# Nanobody variants against an SLH domain-containing protein from Beutenbergiaceae

Target sequence: MPDGTRQFRPLEPINRDAMAAFLYRLADVEDYVPAAPMPFADVAPGAQFATEIAWVAEVGISTGWVGNDGTVIFRPVTPIARDAIAAFLSRYDALD

Starting nanobody (both chains numbered sequentially, without an antibody scheme): EVQLVESGGGLVQAGGSLRLSCVASGITVKTYTLAWYRQPPGNERDWVATIPIAATYYADSVKGRFTVSRDNAKNTLYLQMNSLEPEDTATYYCWDRYNKIWGQGTLVTVSS

Predicted structure:
Amino acid sequence: MPDGTRQFRPLEPINRDAMAAFLYRLADVEDYVPAAPMPFADVAPGAQFATEIAWVAEVGISTGWVGNDGTVIFRPVTPIARDAIAAFLSRYDALD
Amino acid sequence: EVQLVESGGGLVQAGGSLRLSCVASGITVKTYTLAWYRQPPGNERDWVATIPIAATYYADSVKGRFTVSRDNAKNTLYLQMNSLEPEDTATYYCWDRYNKIWGQGTLVTVSS
């Protein structure tokens, strides 16, 4: 990909769970305890970044997808698309 | 321990409106993912709507006509049903996905 003088590289493919963890650290979240059980059916108790995923749901950064049976999923190990990155960052910035 | 109690069902003419209530105990509607399902007579249970903390999702067949909301002070989940059609006739259930607890259901009959 082309680079500019003040180098900005496109994000390498990262999974959605890692993006949640990145935003969690960027927000400098401390002492967070999920207020409710995990809303996403595909994030098991003790899964990698489960706390950070719960946080992004609670604050409204990510709402996931809903299936035909009403099940809500996060897709934690799916590479995050560029438009989803933009949406996450926009919602993160709006938390102020 | 966890209980969900639906109410507000009844007979309504096509095009009418009805509001269902689901009163919860043992959990809080403020933070729990809850859902509405319905079971038409002689058919399997269909998904209607799911309300996680920060979003609300609707089945395509009810979008624009049904609205889910919470009243945290009363620990109650609502389903506002507008522009009702005979195909909406069903027993409506509130559901707690985490505890896998169903309410007893409330019957909605929509006459043509």

Nothing was measured in the laboratory; all structures were predicted, and each effect was judged from the computed interface.

## The CDR2 face

Variant 1 combined Pro52→Leu and Ala54→Tyr in the nanobody's CDR2. Pro52 had only grazed the target's Pro39 and Val72, and Ala54 its Ala57 and Gly60. The pair was predicted to boost binding greatly and became the running best. Leu52 rested against the target's Pro39 and Val72, and Tyr54 covered its Val59 and Gly60. The larger side chains probably buried nonpolar surface that had been out of reach, although their separate contributions were unknown.

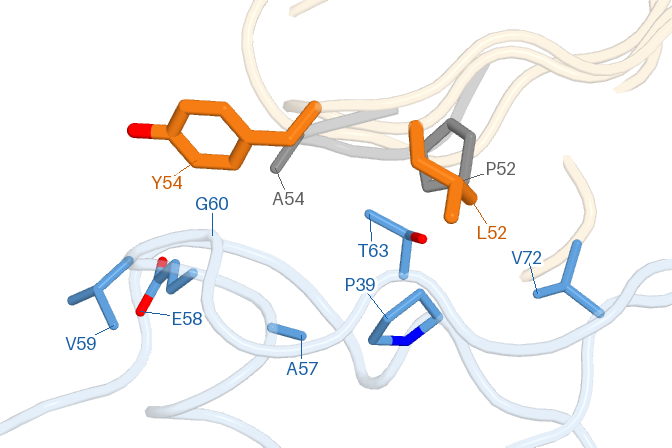
Pro52→Leu and Ala54→Tyr, with old side chains gray, new ones orange and target residues, including Pro39, Val59, Gly60 and Val72, blue. Throughout, dashed lines are the polar contacts of just the one model drawn; the description keeps to bonds found in a majority of the models.

Variant 2 carried Tyr57→His in CDR2 and Tyr98→Phe in CDR3. Tyr57 had hydrogen-bonded to the target's Thr63 side chain and Thr63 and Gly64 backbone while touching Val66 and Val72; Tyr98 had lain against target Pro37. By the model, this variant was less likely to bind. Phe98 still met Pro37, but His57 kept only the Thr63 backbone bond and the Val66 contact, suggesting that histidine was too short.

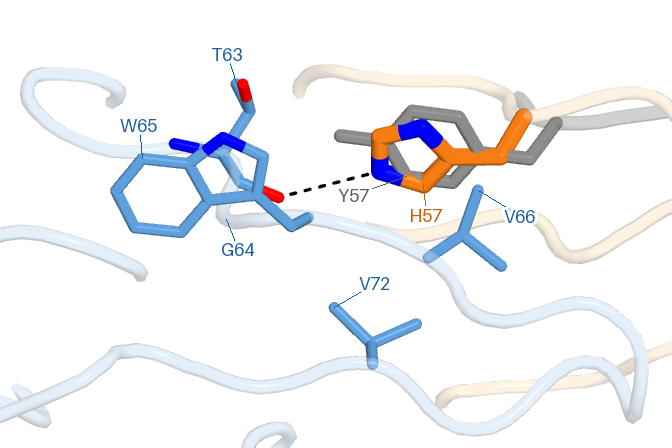
Tyr57→His near target Thr63, Gly64, Val66 and Val72.

Variant 3 paired Tyr54→Trp with Tyr98→Phe, replacing the rings over the target's Val59 and Gly60 and its Pro37, respectively. Predicted binding diminished sharply. Phe98 stayed in contact, whereas Trp54 shifted to the target's Pro39, Phe40, Ala57, Glu58 and Thr63, and nanobody Tyr57 lost its bond to Gly64. The bulkier indole may not have fitted where tyrosine had sat.

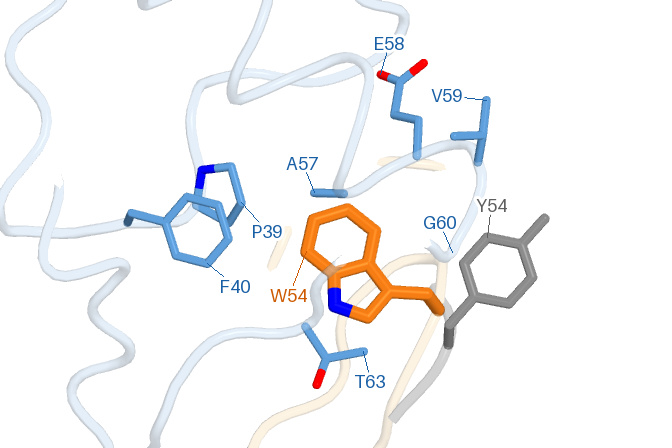
Tyr54→Trp among target Pro39, Phe40, Ala57, Glu58, Val59, Gly60 and Thr63.

## CDR1 and CDR3 along the proline-rich loop

Variant 4 introduced Thr31→Leu in CDR1, where threonine had touched the target's Ala36. The mutation was predicted to boost binding and was carried forward in the running best. Leu31 spanned both Ala35 and Ala36, whose methyl groups plausibly suited a longer, nonpolar partner.

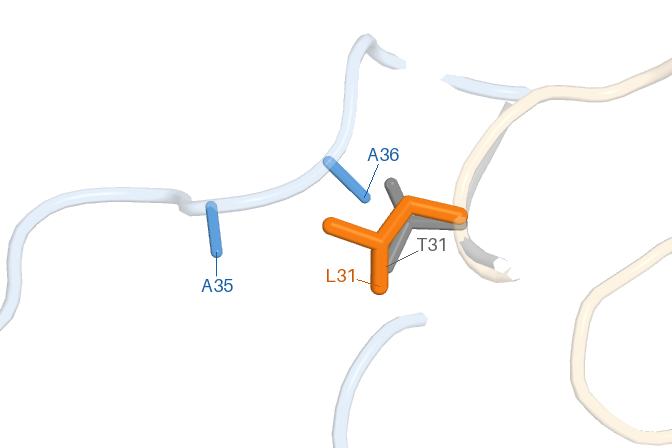
Thr31→Leu beside target Ala35 and Ala36.

In variant 5, Tyr98→Asn removed the ring lying against the target's Pro37. The model made this nanobody less likely to bind than the running best. Asn98 kept that contact and added a hydrogen bond to the backbone of target Met38, but nanobody Leu52 lost a contact with target Thr63 seen in the running best. The new bond may not have repaid the loss of aromatic surface.

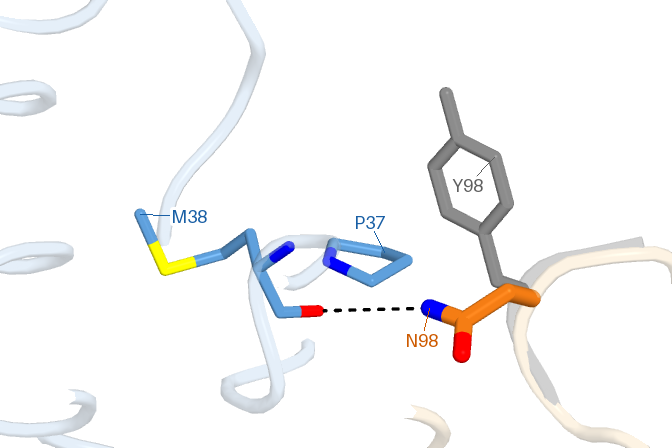
Tyr98→Asn beside target Pro37 and Met38.

## CDR2 and the flanking CDR1 positions

Variant 6 contained Thr50→Ser and Ile53→Asn in CDR2. Thr50 had hydrogen-bonded to the backbone of target Gly70, while Ile53 had brushed the target's Ala36 and Glu58. Binding was predicted to diminish greatly. The nanobody could not be placed reliably, so no contacts explained the result, though both mutations removed branched side chains that may have supported the loop.

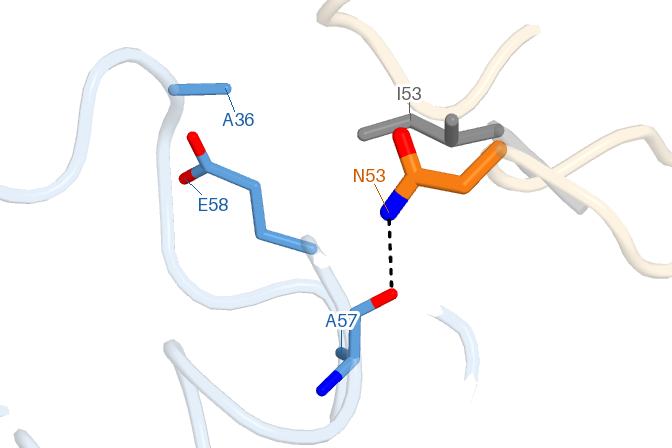
Ile53→Asn near target Ala36, Ala57 and Glu58.

Variant 7 combined Tyr54→His and Ala55→Gln. In the running best, Tyr54 covered the target's Val59 and Gly60 and hydrogen-bonded to its Glu58 backbone, and Ala55 touched its Thr63. This pair was less likely to bind, by the model. Both new residues preserved those contacts, but Leu52 left Thr63 and Tyr57 lost its bond to that side chain. The longer glutamine may have crowded the site.

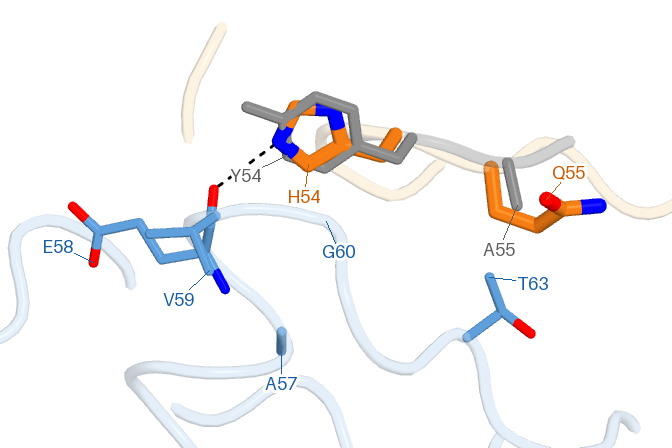
Tyr54→His and Ala55→Gln near target Glu58, Val59, Gly60 and Thr63.

Variant 8 carried Thr28→Asp at a CDR1 position with no lasting target contact. Predicted binding was essentially unchanged, and the running best stood. Asp28 also stayed clear of the target, which probably explained why its charge was tolerated.

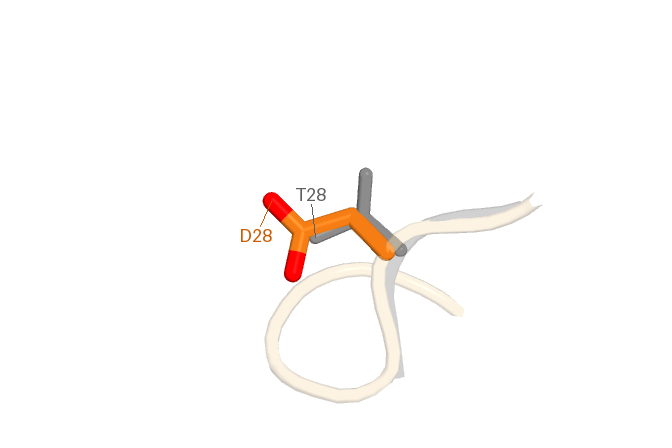
Thr28→Asp, with no target residue close enough to be drawn.

Variant 9 joined Leu31→Ile and Ala55→Glu, at positions touching the target's Ala35 and Ala36 and its Thr63, respectively. The model rated it far less likely to bind. Both replacements kept their partners, yet Leu52 and Tyr57 lost the same Thr63 interactions as in variant 7. A long, charged side chain at position 55 may have been disruptive, although isoleucine's branching could also have contributed.

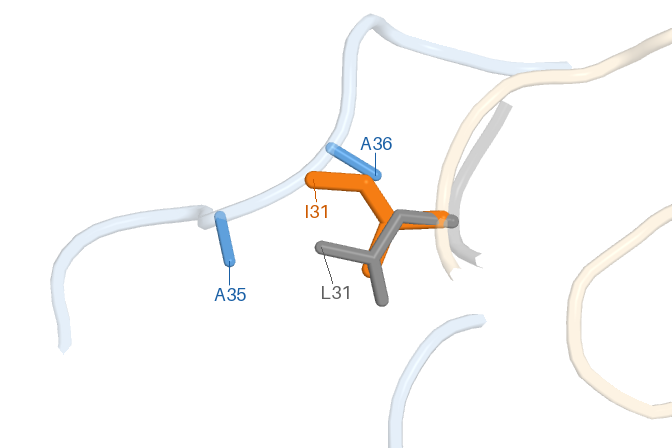
Leu31→Ile beside target Ala35 and Ala36.

In variant 10, Leu31→Asn accompanied Arg97→Lys in CDR3. Leu31 had covered the target's Ala35 and Ala36, and Arg97 had leaned on its Ala41. Together they were predicted to diminish binding severely. No dependable complex emerged, leaving the cause open; a polar amide may simply have been a poor partner for the alanines.

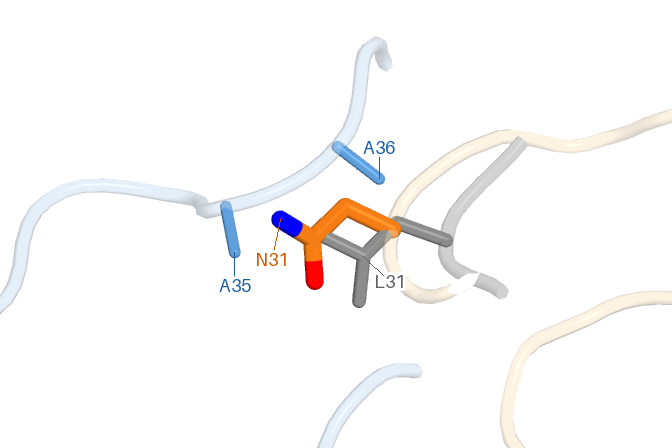
Leu31→Asn near target Ala35 and Ala36.

## The aromatic side chains of CDR1 and CDR2

Variant 11 carried Tyr32→Phe and Tyr57→Trp. Tyr32 had touched target Pro37, and Tyr57 had bonded to the target's Thr63 and Gly64 beside Val66 and Val72. A large loss of binding was predicted. Phe32 retained its contact, while Trp57 touched Thr63 and Val66 without any hydrogen bond, pointing to a need for tyrosine's hydroxyl and shape.

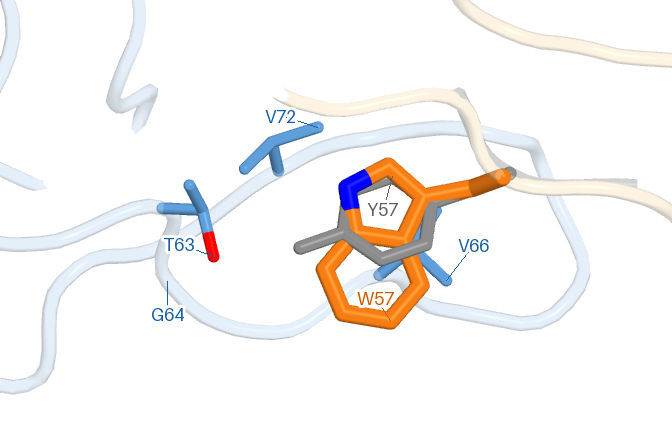
Tyr57→Trp near target Thr63, Gly64, Val66 and Val72.

Variant 12 combined Tyr54→Val and Tyr57→His, replacing the tyrosines that engaged the target from Glu58 to Gly60 and around Thr63. It was much less likely to bind, according to the model. Val54 reached only Gly60, and His57 again kept just the Thr63 backbone bond and the Val66 contact. Shortening both side chains probably compounded the cost.

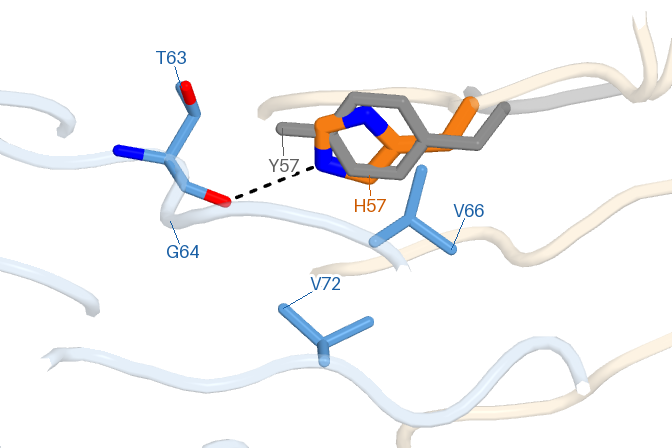
Tyr57→His beside target Thr63, Gly64, Val66 and Val72.

Variant 13 made Tyr54→Leu alone, removing the ring over the target's Val59 and Gly60 and the bond to its Glu58 backbone. This single mutation was predicted to diminish binding greatly. Leu54 touched only Val59, and Leu52 left target Thr63. Hydrophobicity alone therefore appeared insufficient; a flat ring of suitable size seemed to matter.

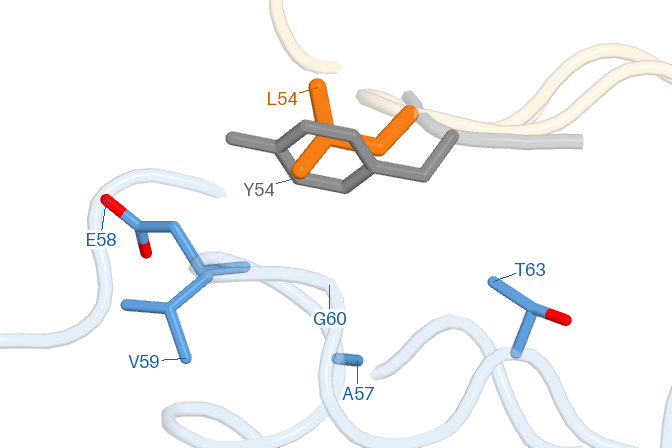
Tyr54→Leu near target Glu58, Val59 and Gly60.

## CDR3 and its neighbors across the interface

Variant 14 paired Tyr54→Ala with Arg97→Ser, trimming the side chains that met the target's Glu58 to Gly60 and its Ala41. Modelled binding fell steeply. Ala54 only skimmed the surface, Ser97 had no stable partner, and nanobody Thr50 lost its bond to target Gly70. Both replacements were probably too small.

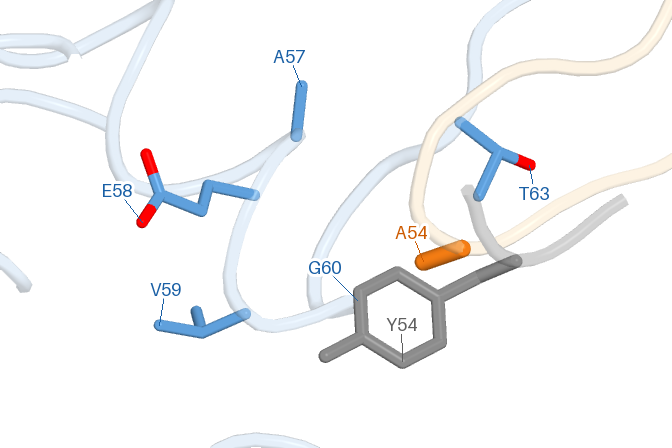
Tyr54→Ala near target Ala57, Glu58, Val59, Gly60 and Thr63.

Variant 15 introduced Thr33→Phe in CDR1 and Arg97→Trp. Thr33 had scarcely reached target Pro39, and Arg97 had touched Ala41. By the model, binding became less likely. Phe33 met the target's Pro39 and Val72, and Trp97 its Pro39 and Ala41, but the Thr50 bond to Gly70 and the Leu52 contact with Thr63 disappeared. The added bulk may have pushed CDR2 out of place.

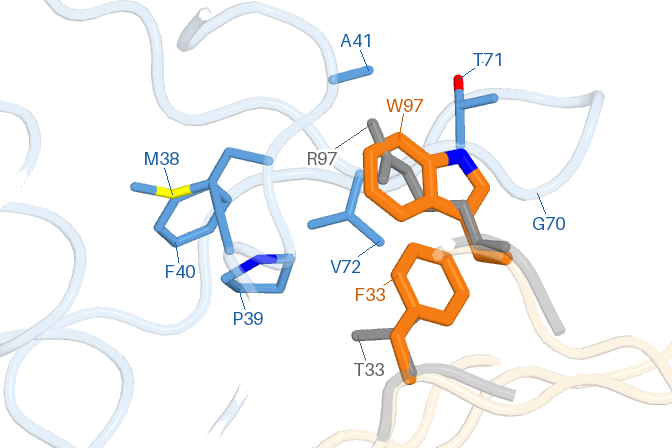
Thr33→Phe and Arg97→Trp around target Pro39, Ala41 and Val72.

Variant 16 combined Arg97→Tyr and Tyr98→Asn, at the positions touching the target's Ala41 and Pro37. The pair was predicted to boost binding and became the running best. Tyr97 lay against Ala41, while Asn98 touched Pro37 and hydrogen-bonded to the Met38 backbone. Because Asn98 alone had been unfavorable, Tyr97 appeared to make the difference, perhaps by restoring aromatic surface, though it was never tried separately.

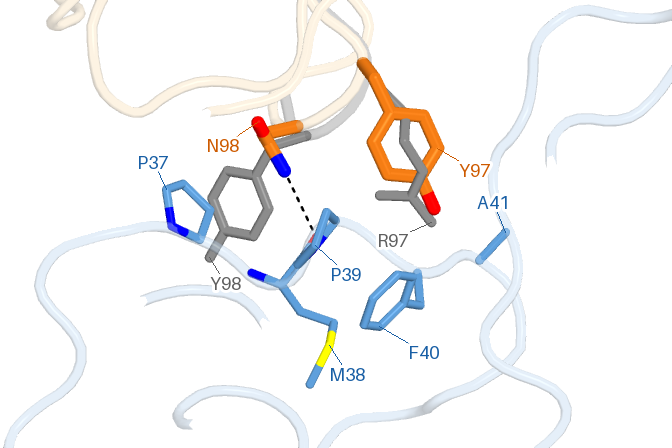
Arg97→Tyr and Tyr98→Asn along target Pro37 to Ala41.

Variant 17 carried Leu31→Tyr and Tyr97→Val, replacing the partners of the target's Ala35 and Ala36 and its Ala41. It was far less likely to bind, by the model. Tyr31 touched only Ala35, and Val97 made no steady contact. The former may have been too bulky and the latter too short.

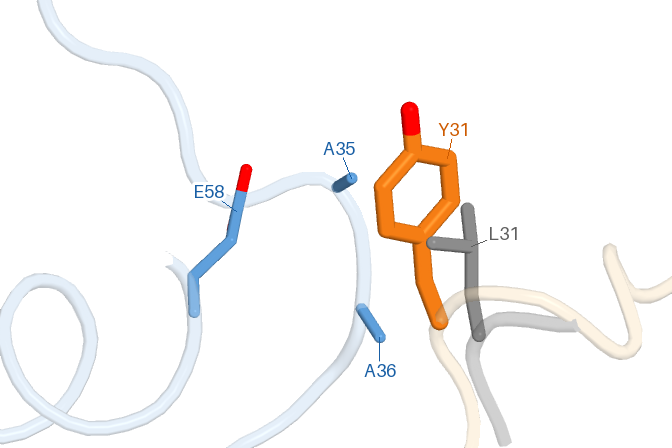
Leu31→Tyr near target Ala35, Ala36 and Glu58.

## The whole interface

Variant 16 was the best overall, carrying Thr31→Leu, Pro52→Leu, Ala54→Tyr, Arg97→Tyr and Tyr98→Asn. Its interface was modelled with confidence, and it was predicted to bind far better than the starting nanobody.

Final sequence: EVQLVESGGGLVQAGGSLRLSCVASGITVKLYTLAWYRQPPGNERDWVATILIYATYYADSVKGRFTVSRDNAKNTLYLQMNSLEPEDTATYYCWDYNNKIWGQGTLVTVSS

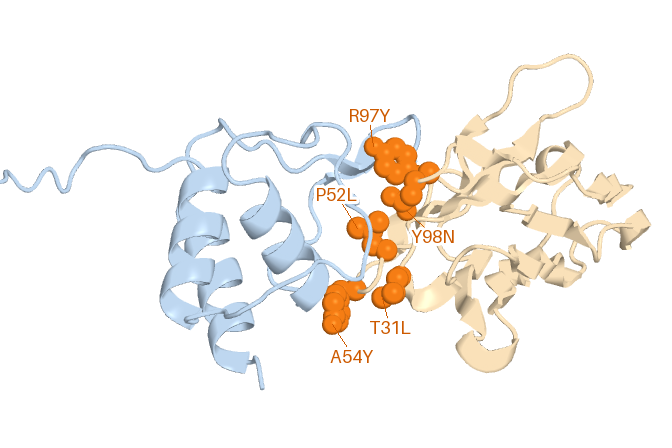
The final complex, with the target pale blue, the nanobody pale orange and side chains differing from the start as orange spheres.

The predictions favored close-fitting nonpolar and aromatic side chains, supported by hydrogen bonds mostly to the target's backbone. In CDR2, this meant Tyr54 over the target's Val59 and Gly60, Tyr57 bonding to its Thr63 and Gly64, Leu52 against its Thr63 and Val72, a small Ala55, and Thr50 bonding to its Gly70. Along the target's proline-rich loop, they favored Leu31 on the alanines, Tyr32 on Pro37, and Tyr97 on Ala41 together with Asn98 at Met38. Framework Tyr37 and Trp47, never varied, met the target around Asp69.

The predictions disfavored replacing Tyr54 with leucine and, in combined mutations, any other substitute tried for Tyr54 or Tyr57, long polar residues at position 55, short ones at 97, and crowding around target Pro39. Extra contacts did not help when the existing CDR2 interactions were disturbed.